# Substitutions in a minibinder against a tick CCHC-type domain protein

The target is a CCHC-type domain-containing protein from Rhipicephalus microplus.

Target sequence: MTIRIPARRNPHVRFSGVDPDLGPEEFLRLLDERNPTLQIGVDISKVKVTFRERGGTKAYVVEVDPEAFRRIMASPRLSVGWTMVHASEDLHVPTCTFCASYGHGRSSCPTAADPTKAVCTKCGAEGHVGAACPVRMGDATVCCAACRRVGLEAVGHPTGFSGCPLLQEKVARLRARTHYGGA

Starting binder sequence: GEDLEELAKEYAKKLENAESEEEAYVIVLDFLSAIADNDEDIIREVIEKVLDNIEDDDIFYNVEYELAYYLYQ

In silico complex, binder last:
């Protein structure tokens, strides 16, 4: 039996306001070139997520080393090409729309191959997904299956709700395992 | 196809009519559960069509964030 300790993760930065014509590799190169004091380390930084934004710009979520993160957050308005980008920390915990669990998305869900194993994010019932559920916000039958599984207060909120106590715990654990460096 | 366009317009309208951020988020999860059994290219197309039909800036930013993460999970 092997005891596994969760790996520490590098911090993630959301850069918003990016020129839509800048692909992820060119974005990282220009970010580094125009802001050399960040020492971003383009060979070790990884674009994880791309977002479209209103008005035609885009955002990137980038995994960076801890020291680069600290430098970025100290001065989060940065010139990249012809635009100013803004940096903020990204902390995201996925919600599975098939099984109403946190920590993986539908595509990685271990039970998604069997449709009878669906768990509704709205009412917590087995056998259907939220799209097939008539329950509406404010209904007395709203129930978070994720909270119910672990004995937390589950009635009155859906799985994935920003106020969900289990989701908030998962985000706090993600932050706790993030290596911010320093001291 | 045309069915995907109609689906995208239906969910964009539901999102625009949401009375709270909590309701909008539930509509996003419902949308994702409705399209899950499609090929990834189709999912990307439908997501882009939903975003194209959202006019409210606050709804757009919240919805876009969750939809983008779905594509990378």

All structures and binding outcomes here are computer predictions, not measurements.

Round 1. The binder substitutions Leu32→Tyr and Tyr69→Gly score below the parent sequence, and the variant cannot be placed confidently on the target. In the parent, Leu32 only grazes target Thr97, but Tyr69 in helix 4 lies against target Val49, Phe51 and His92 and hydrogen-bonds to Asp90. Glycine offers neither ring nor hydroxyl, making it the likelier cause.

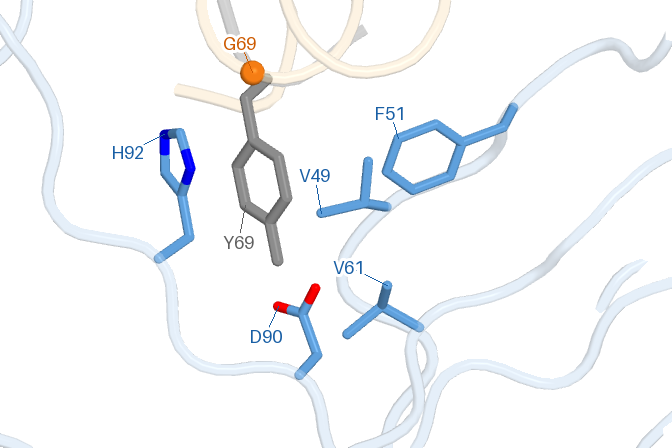
Tyr69→Gly overlaid on the parent's pose near target Val49, Phe51, Asp90 and His92, with the old side chain gray, the new orange and target residues blue. These views use one predicted model apiece and draw its polar contacts as dashes; the description keeps to bonds found in a majority of the models.

Round 2. Together, Leu32→His, Ala34→Leu, Asp37→Met and Ala68→Leu are computed to be unfavorable, with no reliable binding mode. Methionine cannot keep the salt bridge from loop residue Asp37 to target Arg106, and leucine may be too large where Ala68 meets target Phe51. Positions 32 and 34 make only slight contact in the parent.

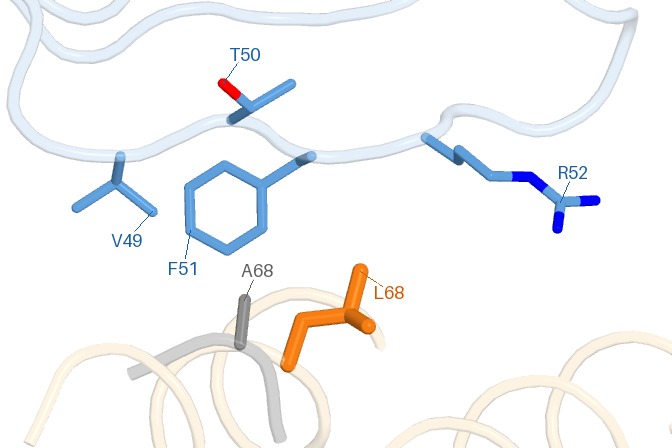
Ala68→Leu beside target Val49, Phe51 and Arg52.

Round 3. Asp30→Met, Ala34→Val, Glu64→Lys and Glu66→Ala are expected to reduce affinity and leave the pose uncertain. The parent's Asp30 pairs with target Lys122, and its Glu64 with target Arg14. Both salt bridges become impossible, and Lys64 may also be repelled by the nearby arginines.

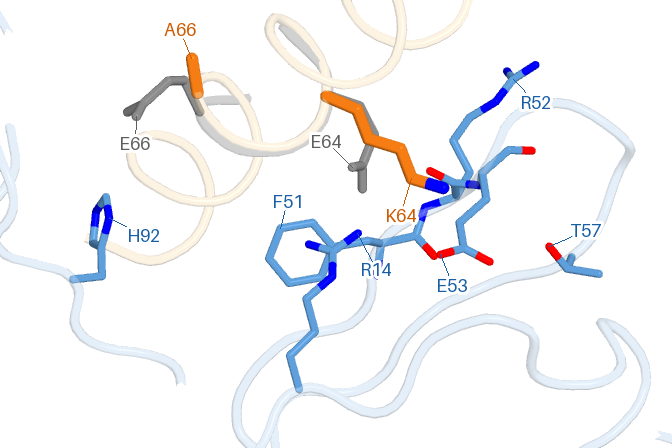
Glu64→Lys and Glu66→Ala overlaid on the parent's pose near target Arg14, Phe51, Arg52 and His92.

Round 4. A variant with Glu22→Lys, Ala34→Arg, Glu48→Leu and Asp57→Glu scores below the parent, without a dependable pose. Glu22 originally rests against target Phe161, while Glu48 and Asp57 form salt bridges to target Arg52 and Arg54, respectively. The added positive charge may suit this basic surface poorly, though no single substitution can be blamed.

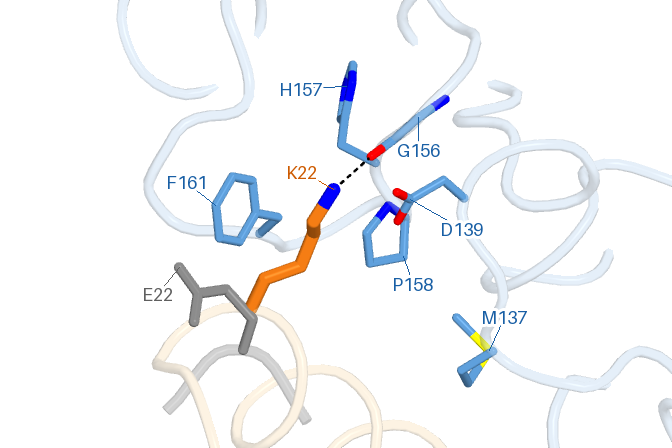
Glu22→Lys near target Met137, Pro158 and Phe161.

Round 5. Tyr70→Trp and Tyr72→Lys leave the predicted affinity about unchanged, so the parent is kept. Position 70 trades a glancing contact with target Arg106 for one with Thr97. Lys72 still reaches target Lys48 and Val49 but loses Thr50, suggesting that a ring is dispensable here.

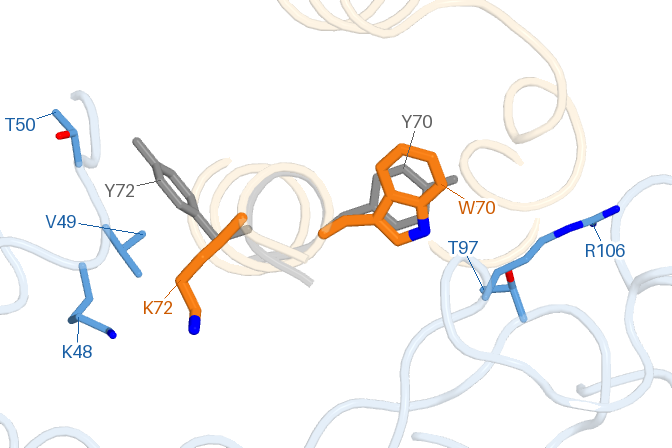
Tyr72→Lys and Tyr70→Trp with target Lys48, Val49, Thr50, Thr97 and Arg106.

Round 6. Ala34→Phe with Tyr69→Gln is computed to be unfavorable, and no trustworthy complex emerges. Glutamine can hydrogen-bond but lacks the flat face that Tyr69 presents to target Val49, Phe51 and His92. As in round 1, losing this tyrosine is a plausible cause, although a bulky Phe34 near target Ala131 could contribute.

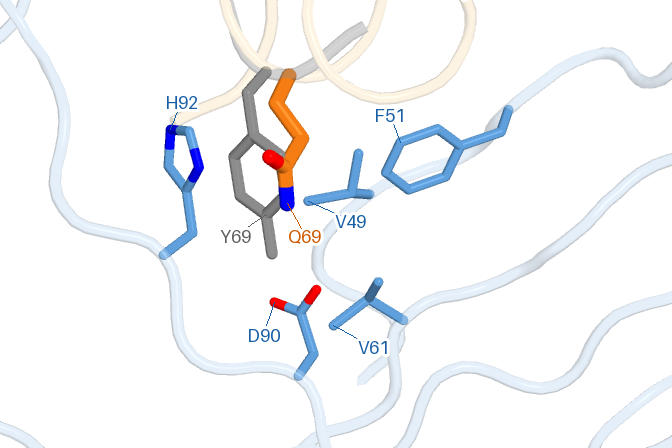
Tyr69→Gln overlaid on the parent's pose among target Val49, Phe51, Asp90 and His92.

Round 7. With Asp57→Asn and Glu66→Lys, the binder scores below the parent and its placement is unresolved. Asparagine keeps the shape of Asp57 but not the charge that pairs with target Arg54. Glu66 only brushes target His92, yet reversing its charge could also weaken attraction to a basic partner.

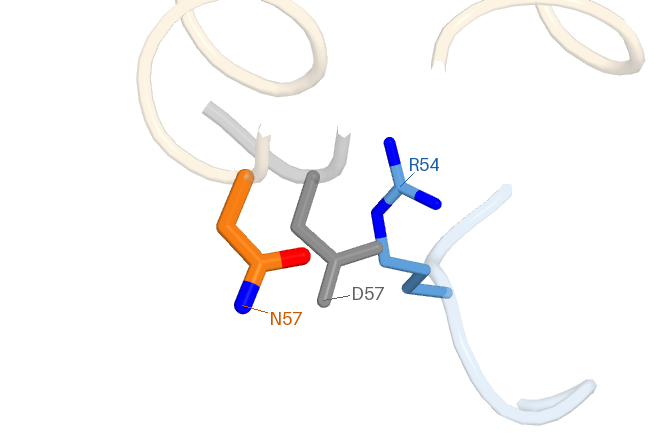
Asp57→Asn next to target Arg54.

Round 8. The set Glu22→Lys, Leu32→Glu, Glu55→Gln and Glu64→Phe is expected to reduce affinity, again with no dependable pose. Glu55 binds target Arg54 through its backbone, which glutamine could also do. More suspect are the charge reversal beside target Phe161 and the large ring replacing Glu64 against target Phe51 and Arg52.

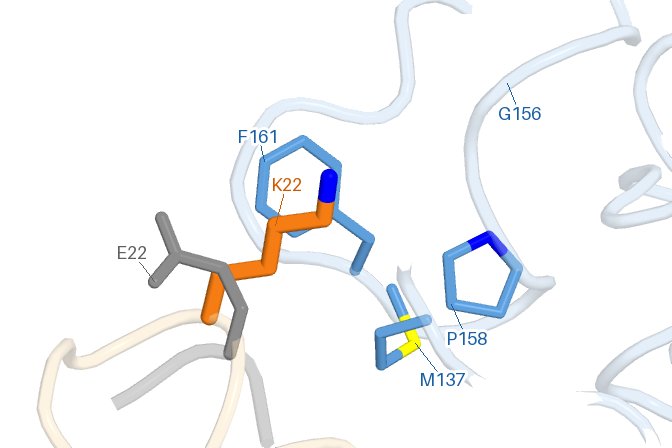
Glu22→Lys alongside target Met137, Pro158 and Phe161.

Round 9. Leu51→Met and Glu55→Lys score about level with the parent, which stays in place. Met51 in helix 3 lies along target Arg52 as leucine does, so either hydrophobic chain seems adequate. Lys55 keeps only a faint contact with target Arg54 in place of the backbone hydrogen bond, at no evident net cost.

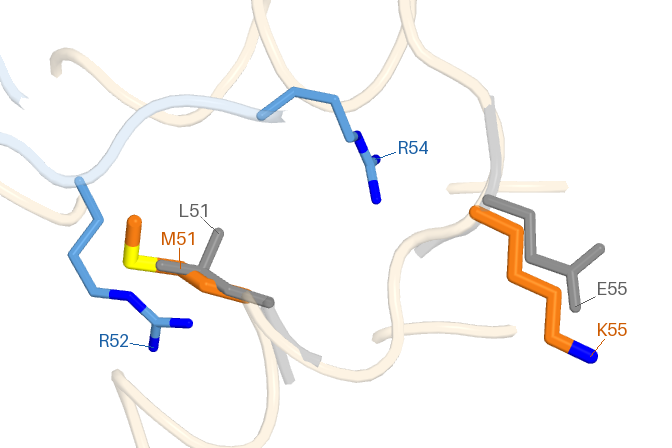
Leu51→Met and Glu55→Lys with target Arg52 and Arg54.

Round 10. Tyr11→Ser and Glu23→Ile are computed to be roughly neutral and are not retained. Ser11 in helix 1 gives up a marginal contact with target Ala131, while Ile23 settles against target Met137. Binder Glu21 gains a hydrogen bond to target Ser162, but binder Asp56 loses its backbone bond to target Arg54, so gains and losses may cancel.

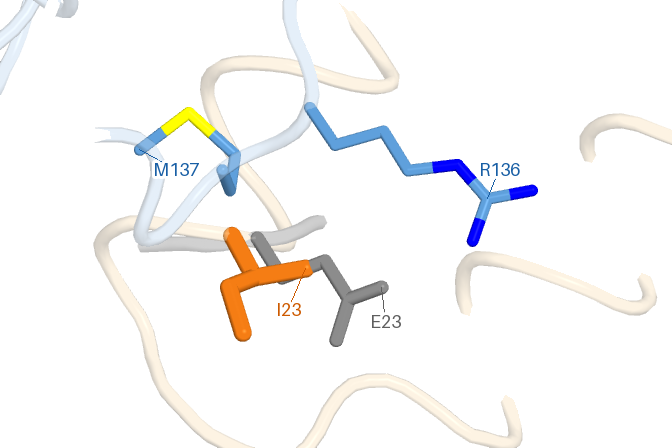
Glu23→Ile beside target Arg136 and Met137.

Round 11. Leu29→Phe plus Glu66→Ala scores below the parent and cannot be docked with confidence. Leu29 in helix 2 sits against target Thr97, where a rigid ring may not fit. The loss of Glu66, at the fringe near target His92, cannot be excluded as a cause.

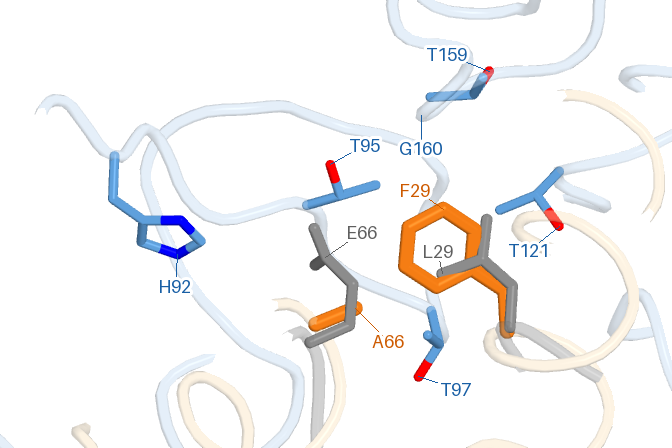
Leu29→Phe and Glu66→Ala with target His92, Thr97, Thr121 and Gly160.

Round 12. Leu29→Met and Ala68→Gly are expected to enhance affinity, and this variant becomes the parent sequence. Met29 only lightly meets target Thr97 and Thr121, Gly68 lightly meets target Val49 and Phe51, and binder Glu22 gains contact with target Met137. The lighter contacts do not readily explain the gain. A flexible chain at 29 and a minimal residue at 68 may relieve crowding, consistent with the results for Phe29 and Leu68.

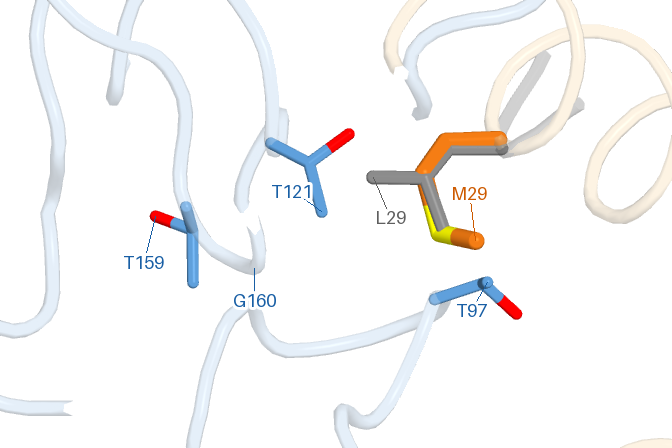
Leu29→Met near target Thr97, Thr121, Thr159 and Gly160.

Round 13. Glu55→Lys with Glu64→Ala scores far above the parent, and both are carried forward. Lys55 keeps the backbone hydrogen bond to target Arg54. Ala64 gives up the salt bridge to target Arg14 but stays against Phe51. Nearby, binder Tyr61 gains contact with target Phe51, and binder Tyr65 with target Asp90 and His92, although binder Tyr25 loses its hydrogen bond to target Gly160. Because Lys55 was part of a neutral pair in round 9, Ala64 is the likelier contributor. A small residue may let helix 4 seat better, as lysine and phenylalanine would not.

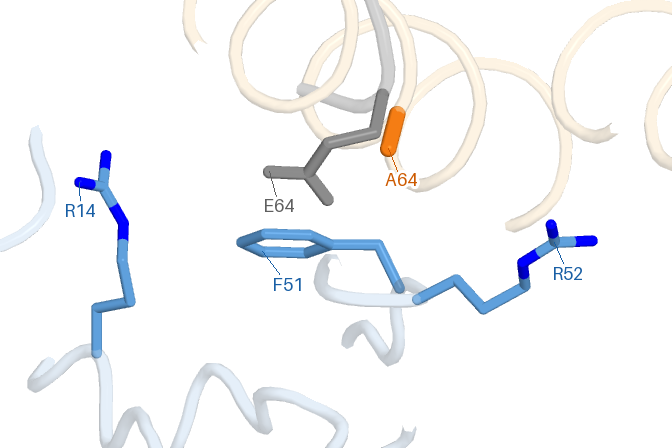
Glu64→Ala with target Arg14, Phe51 and Arg52.

Round 14. Val26→Trp and Asp30→Tyr are computed to be strongly unfavorable, so the parent stands. Trp26 keeps target Met137 but exchanges Lys122 and Pro158 for Thr159 and Gly160. Tyr30 hydrogen-bonds to target Thr121 but forfeits the salt bridge to Lys122. Further along, binder Ser33 loses target Val129 and its hydrogen bond to Ala131, and binder Asp37 loses its salt bridge to target Arg106. The large rings probably push helix 2 out of position.

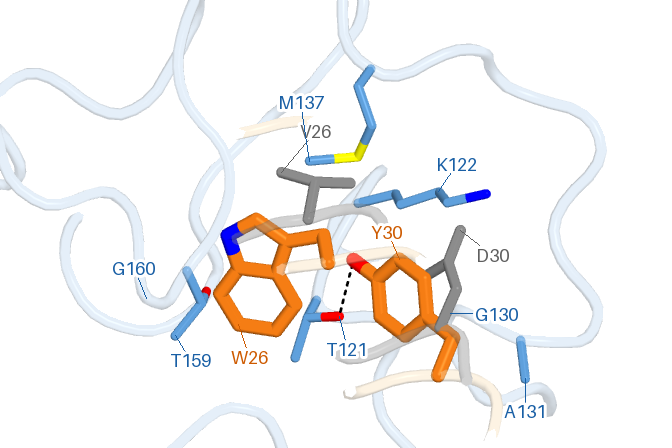
Val26→Trp and Asp30→Tyr among target Thr121, Lys122, Ala131, Met137 and Gly160.

Round 15. Glu48→Asn, Asn62→Leu, Tyr65→Ser and Tyr72→Ala together score above the parent and are adopted. Asn48 replaces the salt bridge to target Arg52 with hydrogen bonds, while position 62 has no consistent target contact before or after. Ser65 retains target Phe51 but sheds the tyrosine's contacts with Arg14, Asp90 and His92, and Ala72 retains only target Val49. At the start of helix 2, binder Glu21 gains contact with target Phe161, and binder Glu22 with target Met137 and Pro158. Trimming helix 4 may let the binder settle, but no substitution can be credited alone.

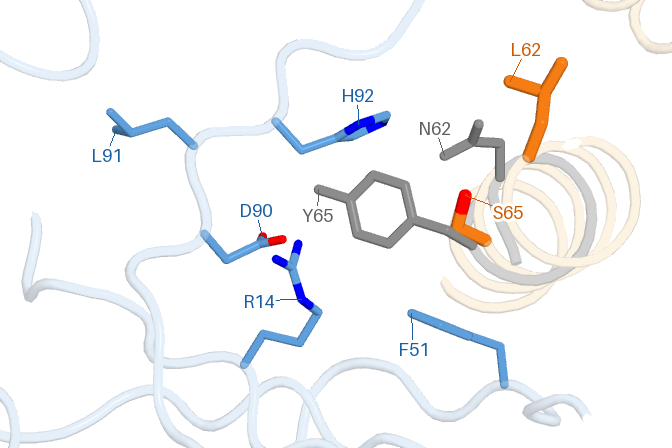
Tyr65→Ser and Asn62→Leu near target Arg14, Phe51, Asp90 and His92.

The best design combines the substitutions of rounds 12, 13 and 15. It scores far above the starting binder, and its interface is predicted with confidence.

Final binder sequence: GEDLEELAKEYAKKLENAESEEEAYVIVMDFLSAIADNDEDIIREVINKVLDNIKDDDIFYLVASELGYYLAQ

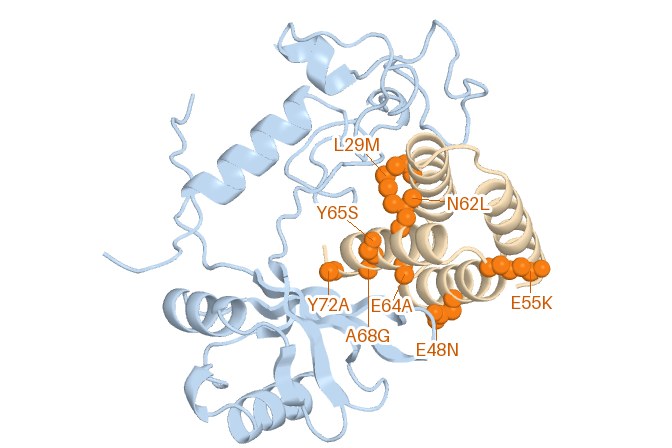
The final complex, with the target pale blue, the binder pale orange and side chains that differ from the start as orange spheres.

For this target, the predictions favor acidic binder residues at 30, 37, 52 and 57, facing target Lys122, Arg106, Arg52 and Arg54, respectively. Target Arg54 also engages the backbone of binder loop 54–56, and binder Leu51, Phe60 and Asn48 surround target Arg52. Not every salt bridge is needed, since those from positions 48 and 64 disappear in higher-scoring designs.

Along binder helix 4, the favored pattern is small residues at 64, 65, 68 and 72, facing target Val49 and Phe51. Tyr61 and Tyr69 supply rings and hydrogen bonds to target Arg14 and Asp90, respectively. Along helix 2, the favored designs keep Glu22 and Tyr25 by target Phe161, a compact Val26, a flexible Met29, and Ser33 bonded to the backbone of target Ala131.

The predictions argue against bulky rings at binder positions 26, 29, 30 and 64, enlarging Ala34 or residue 68, replacing Tyr69, and removing the acids at 30, 37 or 57. Each of these lessons comes from combined substitutions, so the role of any one position remains an inference.